Researcher: The target is the S1 motif domain of exoribonuclease 2 from Xenorhabdus bovienii.

Target sequence: DKTFSAEIVDITRGGLRIRLVDNGAIAFVPGSFLHAVRDELQCSQETGSVLIKGEAVHRLNDIINVRIEEVRMETRNIVARPV

Starting nanobody, numbered sequentially: EVQLVESGGGLVQTGGSLRLSCTASGSISNFFFLGWYRQVPGTQYELVAGITNNGKTKYEDSVKGRFTISRDNAKNTLYLQMNSLKPEDTGMYYCAGENLEIMDDSWGQGTQVTVSS

Computed backbone of the complex, before any changes:
Amino acid sequence: DKTFSAEIVDITRGGLRIRLVDNGAIAFVPGSFLHAVRDELQCSQETGSVLIKGEAVHRLNDIINVRIEEVRMETRNIVARPV
Amino acid sequence: EVQLVESGGGLVQTGGSLRLSCTASGSISNFFFLGWYRQVPGTQYELVAGITNNGKTKYEDSVKGRFTISRDNAKNTLYLQMNSLKPEDTGMYYCAGENLEIMDDSWGQGTQVTVSS
Repeated sequence: DKTFSAEIVDITRGGLRIRLVDNGAIAFVPGSFLHAVRDELQCSQETGSVLIKGEAVHRLNDIINVRIEEVRMETRNIVARPV
Repeated sequence: EVQLVESGGGLVQTGGSLRLSCTASGSISNFFFLGWYRQVPGTQYELVAGITNNGKTKYEDSVKGRFTISRDNAKNTLYLQMNSLKPEDTGMYYCAGENLEIMDDSWGQGTQVTVSS
């Protein structure tokens, strides 16, 4: 339920790699959390942009607000969702 | 690192059925969204069917009612049951998903499905 500010530090075909501003932790925002219709979502590493229906909605280095969805302690993975 | 390996493709007549399997070398729970994509020569990949960690499914309109996706986390396997196959279903089928371990997509090498008239 807590909201964190995060910087988009990489855009991959699978989603966003983000860094939480407060503590520097790296997290992943799966493409599924960015848009429900997968065929309309384009995560372009080449341009550093996330496009939904051809419209840029996120760019590399944007600051976004997220909530933590899951912390997988065995692999040290943090999964976050935009709010 | 987790690898995805597809199996179950082959040659089948129109109206037939096939069941594709995709086995992960590690835990399939490391994937949030998993799906089957197909590519026909000269075309882009298209999502055929997908399923999330919580069981939400999505199907391409042309396969709805004929194909059923499922995931079995205990067996580390994703399935695609394909019924009432048509020649236009012919293509290379790939298992792919949102790999939480590497924060990116992971893709299998594909399994060929050929539907003859």

Modeller: Every structure and every effect on binding here is computed, not measured.

Researcher: Do N30D, E98L, N99I and L100I together leave the nanobody's binding intact?

Modeller: No, they impair predicted binding. In CDR3, Glu98 forms a salt bridge with target Arg38 and hydrogen bonds to target Gly31 and Ser32, which a leucine side chain cannot supply. The binder adopts a different pose, and position 100 leaves target Phe28, Arg72 and Val79 for Phe4 and Ile68. The starting sequence remains the working design.

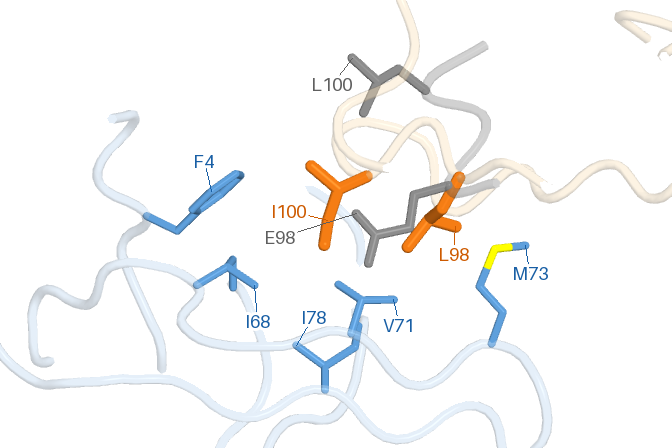
L100I and E98L near target Phe4, Ile68, Val71 and Met73, with the old binder laid onto the new pose, old side chains gray, new ones orange and target residues blue. Each close-up shows one of several predicted models, with close polar atoms joined by dashes; the text follows the consensus of the predictions, so the two can differ.

Researcher: Describe the change in affinity from N54K, E101A and D105E.

Modeller: Predicted affinity rises, and this becomes the working design. In CDR2, Lys54 makes a salt bridge with target Glu69, where asparagine has no steady contact. Glu105 keeps aspartate's salt bridge with target Arg13, and position 101 still only grazes target Asn77. The new charge pair may help, though no mutation is isolated.

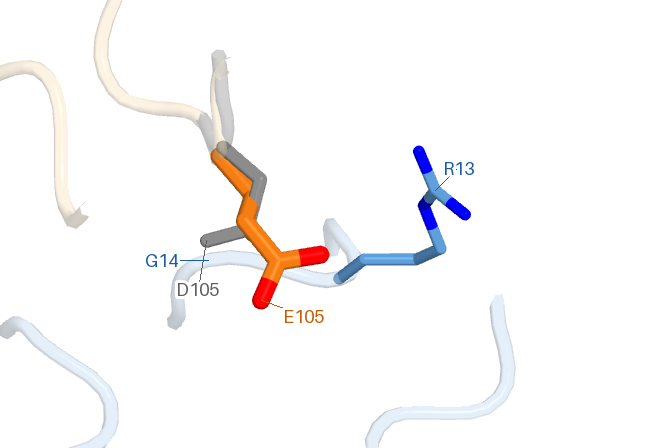
D105E beside target Arg13 and Gly14.

Researcher: True or false: F32I with L34M, both in CDR1, would boost affinity.

Modeller: True, predicted affinity goes up, and both carry forward. Ile32 keeps phenylalanine's packing against target Pro30 and Phe33 but leaves target Ser32, which the binder's Phe33 now meets. Binder Glu98 and Leu100 also gain packing. Position 34 has no steady contact either way. Perhaps the smaller side chain at 32 lets its neighbours settle closer.

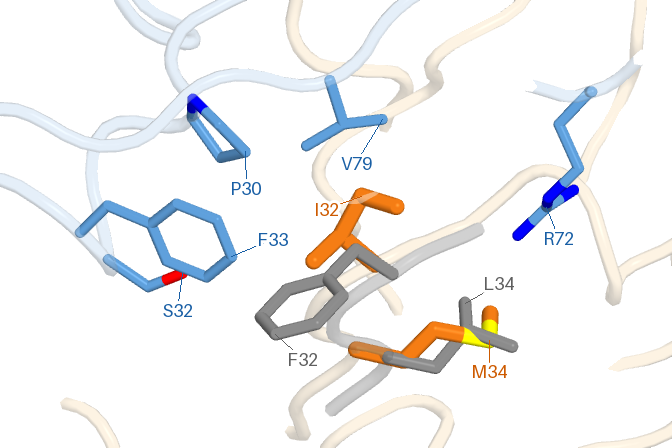
F32I and L34M with target Pro30, Ser32 and Phe33.

Researcher: Is binding impaired by N30D, E98L and I102D?

Modeller: Yes, severely in the prediction, which yields no reliable pose. The mutations replace Asn30, which hydrogen-bonds to target Arg72, remove Glu98's polar anchor, and put an acid where the binder's backbone meets target Arg17. Losing Glu98 is a plausible cause, but the working design stays without that being settled.

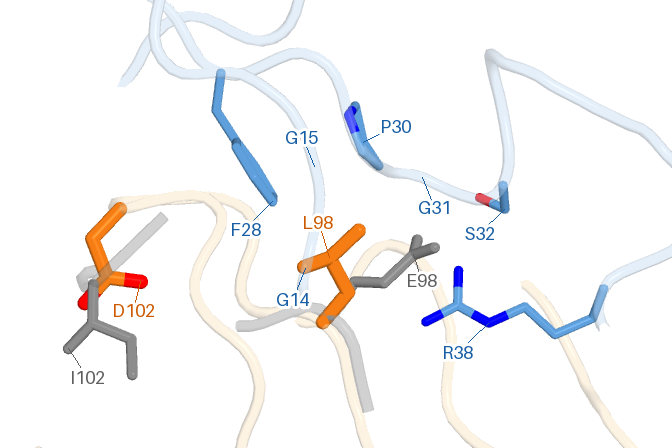
E98L and I102D laid onto the earlier pose, near target Pro30, Gly31, Ser32 and Arg38.

Researcher: State whether L100V with I102R is favourable or unfavourable for binding.

Modeller: Unfavourable in the model, so the pair is dropped. Val100 retains leucine's packing on target Phe28, Arg72 and Val79 but loses Asn77. Arg102 keeps the backbone hydrogen bond to target Arg17. Binder Glu98 loses its hydrogen bond to target Gly31 and its packing on target Phe28, so a disturbed loop could be responsible.

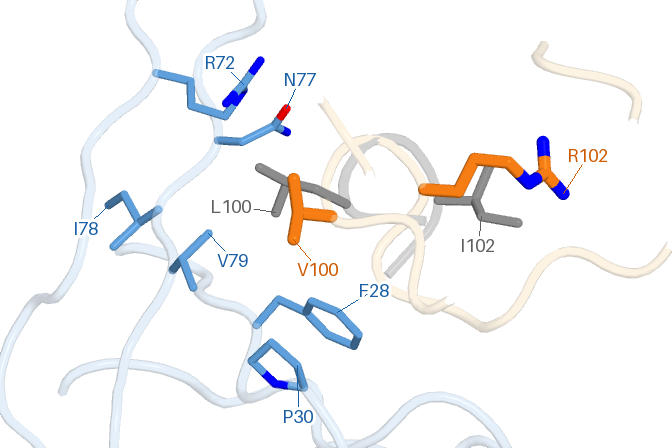
L100V and I102R with target Phe28, Arg72, Asn77 and Val79.

Researcher: Do S29I, K58H, D104E and E105F leave binding intact?

Modeller: No, predicted binding is badly impaired, and the complex cannot be placed with confidence. In the working design, which stands, Ser29 and Lys58 hydrogen-bond to target Arg72 and Ala36. Asp104 bonds to target Thr12 and the backbone of Arg13 and Gly14, while Glu105 pairs with Arg13. Phenylalanine cannot keep that charge pair, and glutamate may be too long at 104.

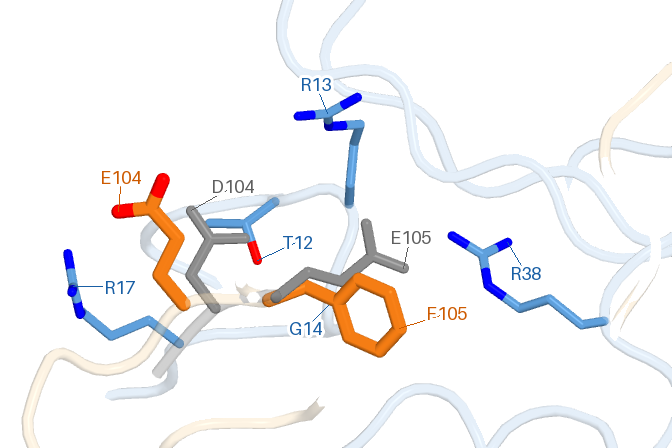
D104E and E105F near target Thr12, Arg13 and Gly14.

Researcher: How does affinity change with F33M, N53V, L100V and D104S?

Modeller: Predicted affinity falls sharply, with no dependable pose, and none is adopted. Binder Phe33 normally rests on target Ser32, Leu100 covers the patch around target Val79, and Asn53 hardly reaches the target. Serine at 104 is shorter than aspartate and may miss its hydrogen bonds, though the other mutations could contribute.

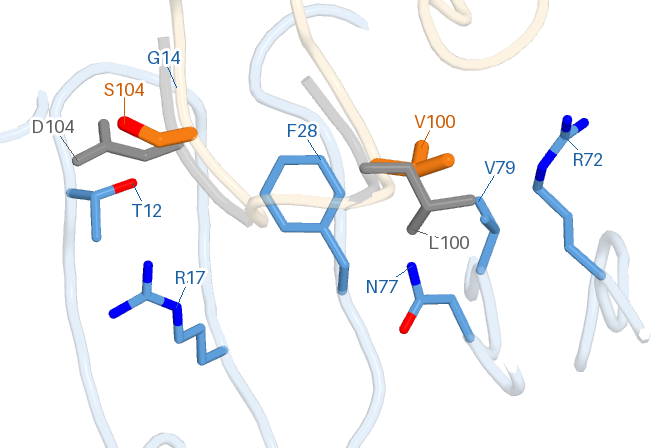
L100V and D104S near target Thr12, Gly14, Phe28 and Val79.

Researcher: True or false: S29K, N30L, K54N and D104E would boost affinity.

Modeller: False; predicted affinity drops steeply and no convincing pose emerges. Leu30 cannot make asparagine's side-chain hydrogen bonds, Lys29 puts a positive charge near target Arg72, and Asn54 gives up the salt bridge to target Glu69. Position 104 is lengthened again too. Any of these might matter, and the working design is unchanged.

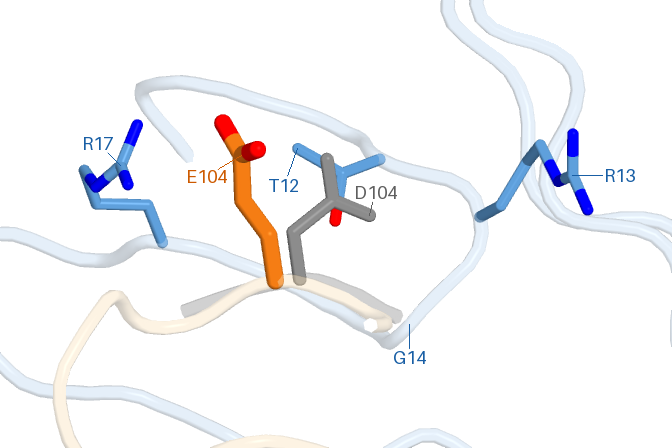
D104E beside target Thr12, Arg13, Gly14 and Arg17.

Researcher: Is binding impaired by I28L, T52S, N99D and I102R?

Modeller: Not at all; it is predicted to be enhanced, and all four join the working design. The mutated positions explain little: 28 and 52 have no steady contact, 99 still just brushes target Phe28, and 102 keeps its backbone bond to target Arg17. Elsewhere, binder Ile32 gains target Phe28 and Val79, while Asn30 loses its bond to target Arg72 and Glu98 its packing on target Phe28. The benefit may be indirect, through loop shape.

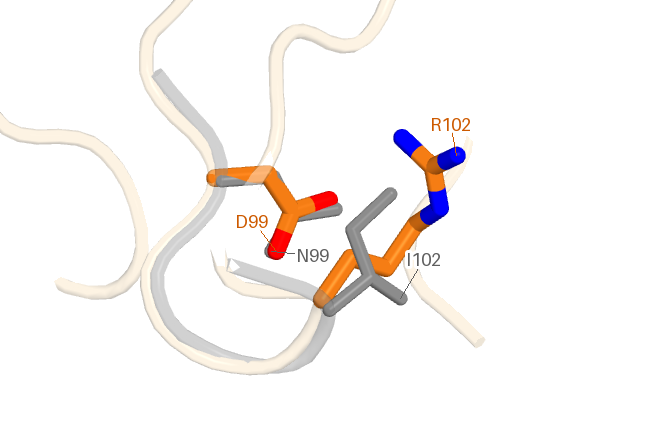
I102R and N99D, with no target residue close enough to draw.

Researcher: Is E98N with A101G favourable or unfavourable?

Modeller: Strongly unfavourable in the prediction, with no trustworthy pose, so both are discarded. Asparagine is shorter than Glu98 and uncharged, so it cannot form the salt bridge to target Arg38 and may fall short of Gly31 and Ser32. Ala101 makes little contact, but glycine could loosen CDR3.

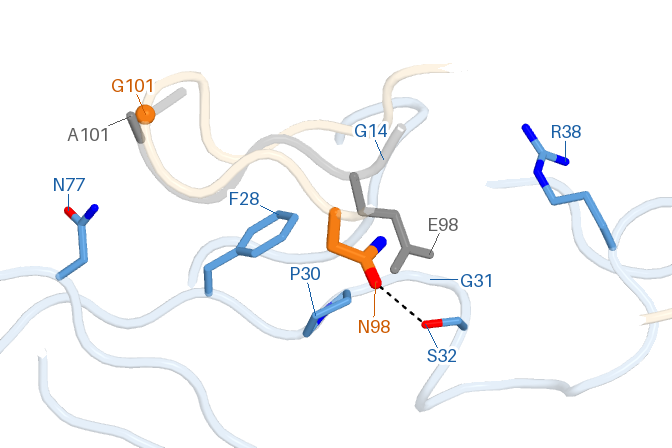
E98N and A101G near target Gly31, Ser32, Arg38 and Asn77.

Researcher: Do I32F, F33V, E98D and E105D leave binding intact?

Modeller: No, modelled binding is far weaker, and the working design stays. Asp98 keeps the charge but loses the salt bridge and hydrogen bonds, which suggests reach matters. Val33 loses target Arg38, and Phe32 shifts from target Phe28 and Pro30 toward Glu69 and Glu70. Framework residues Tyr37 and Leu47 lose their hold on target Arg38 and Asp39. Asp105 pairs with both target Arg13 and Arg38, evidently without making up the loss.

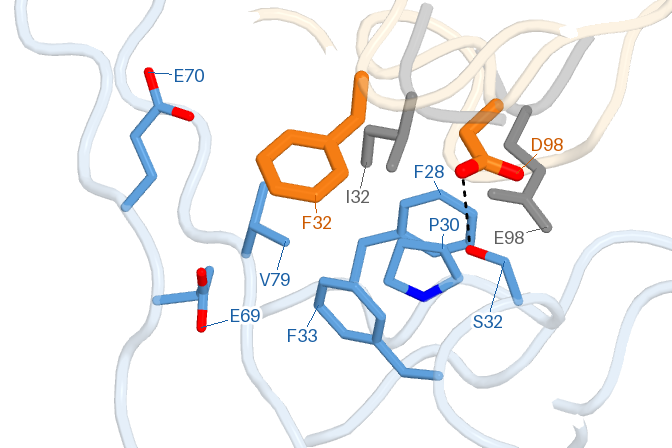
I32F and E98D with target Pro30, Ser32, Phe33, Glu69 and Glu70.

Researcher: Describe the change in affinity from L100E and D104N.

Modeller: Predicted affinity falls a long way, and neither is kept. Glu100 gains a salt bridge with target Arg72, but sits near the like charge of Glu70 and loses packing on Phe28 and Asn77. Binder Phe33 also loses target Arg38. Asn104 preserves aspartate's contacts, so an acid on a partly hydrophobic patch is the likelier problem, although losing the charge at 104 may count.

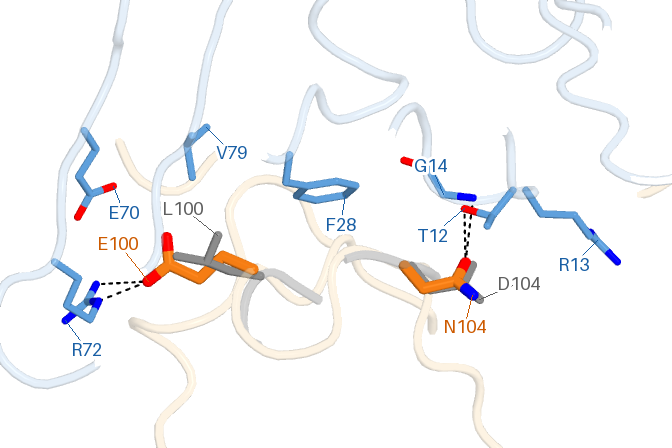
L100E and D104N with target Thr12, Gly14, Phe28, Glu70 and Arg72.

Researcher: True or false: I32F with R102I would boost affinity.

Modeller: False; computed affinity goes down, so Ile32 and Arg102 stay. Phe32 still touches target Pro30, Phe33 and Val79 but loses Phe28, while position 102 keeps its backbone bond to target Arg17. The ring may fit less well than isoleucine, though either reversal could be responsible.

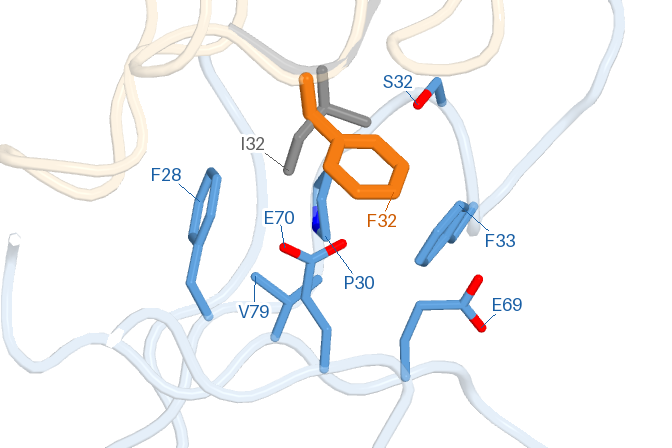
I32F among target Phe28, Pro30, Phe33 and Val79.

Researcher: Is binding impaired by I32S, L100F and D104F?

Modeller: Yes, heavily in the model, which finds no credible pose, and the working design stands. Serine removes much of Ile32's hydrophobic surface, Phe100 may crowd the patch around target Val79, and Phe104 cannot make aspartate's side-chain hydrogen bonds near target Thr12.

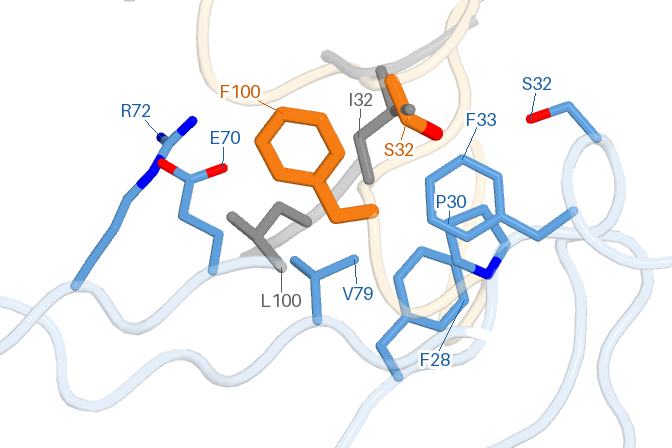
L100F and I32S laid onto the earlier pose, near target Phe28, Pro30, Phe33 and Val79.

Researcher: State whether I32F with F33N is favourable or unfavourable.

Modeller: Predicted to be unfavourable, so it is set aside. Phe32 loses target Phe28 and Pro30. Asn33 hydrogen-bonds to target Ser32 but gives up packing on Arg38, and binder Tyr37 and Leu47 again lose their contacts. That also happens in the design with Val33, but not when Phe32 accompanies Phe33, suggesting the ring at 33 supports the framework contacts.

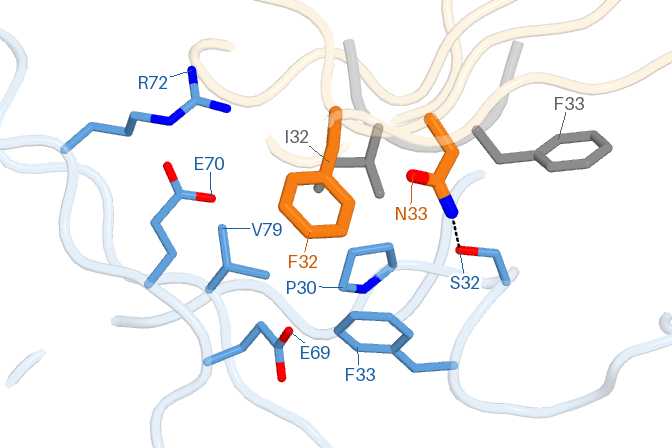
I32F and F33N with target Pro30, Ser32, Phe33 and Val79.

Researcher: Does L100V alone leave binding intact?

Modeller: Yes, and it improves predicted binding, giving a new working design. Valine keeps target Arg72, Asn77 and Val79, while both it and binder Ile32 lose target Phe28. Those losses do not explain the gain. The mutation appears in poorer designs earlier, so its effect may depend on the surrounding sequence.

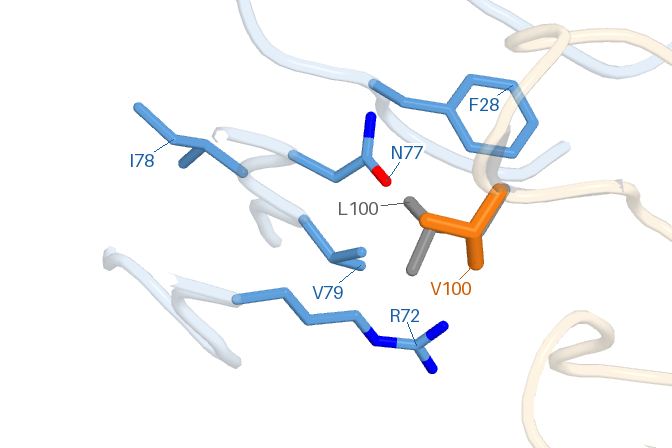
L100V with target Phe28, Arg72, Asn77 and Val79.

Researcher: How does affinity change with N30F and R102W?

Modeller: Predicted affinity falls, and neither is carried forward. Position 30 still only skims target Arg72, and 102 keeps its backbone bond to target Arg17. The contacts offer no explanation, beyond neither ring finding new packing on the target.

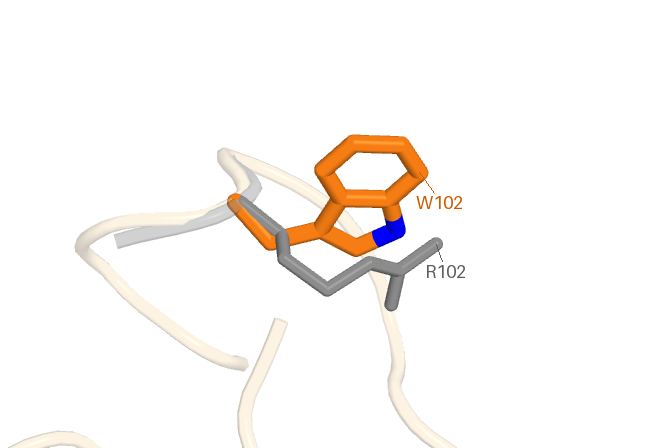
R102W, with no target residue close enough to draw.

Researcher: Which design is best overall, and what does this target want?

Modeller: The design from L100V alone, which has a confidently modelled interface and is predicted to bind far better than the start.

Its sequence: EVQLVESGGGLVQTGGSLRLSCTASGSLSNFIFMGWYRQVPGTQYELVAGISNKGKTKYEDSVKGRFTISRDNAKNTLYLQMNSLKPEDTGMYYCAGEDVARMDESWGQGTQVTVSS

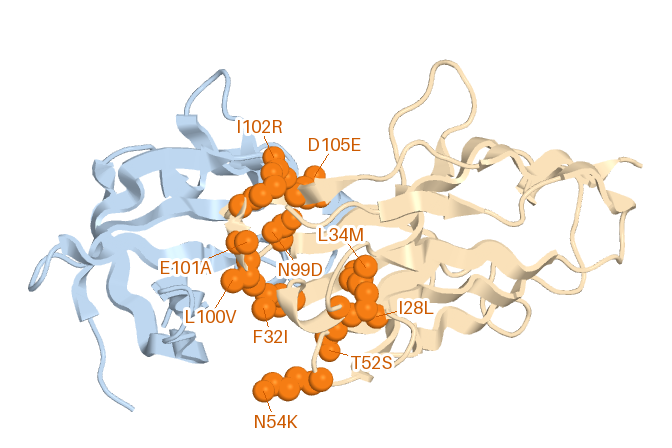
The final complex, with the target pale blue, the binder pale orange and side chains that differ from the start as orange spheres.

Modeller: The predictions favour glutamate at binder position 98, long enough to reach target Gly31, Ser32 and Arg38, and aspartate at 104 against target Thr12 and Gly14. Every design replacing either fares worse, though always alongside other mutations. An acid at 105 suits target Arg13 and Arg38. Lys54 is retained, but its salt bridge is absent from the final model.

They favour compact hydrophobic side chains at 32 and 100, with isoleucine on target Pro30 and Phe33 and valine on target Arg72, Asn77 and Val79. Binder Phe33 packs on target Arg38 together with Tyr37 and Leu47. Met103, never varied, packs on target Arg17, Ile26 and Phe28, and the backbone at 102 and 103 bonds to target Arg17.

They argue against shortening or neutralising Glu98, altering Asp104, placing an acid at 100, removing the ring at 33, and adding aromatic bulk at 30, 32 or 102.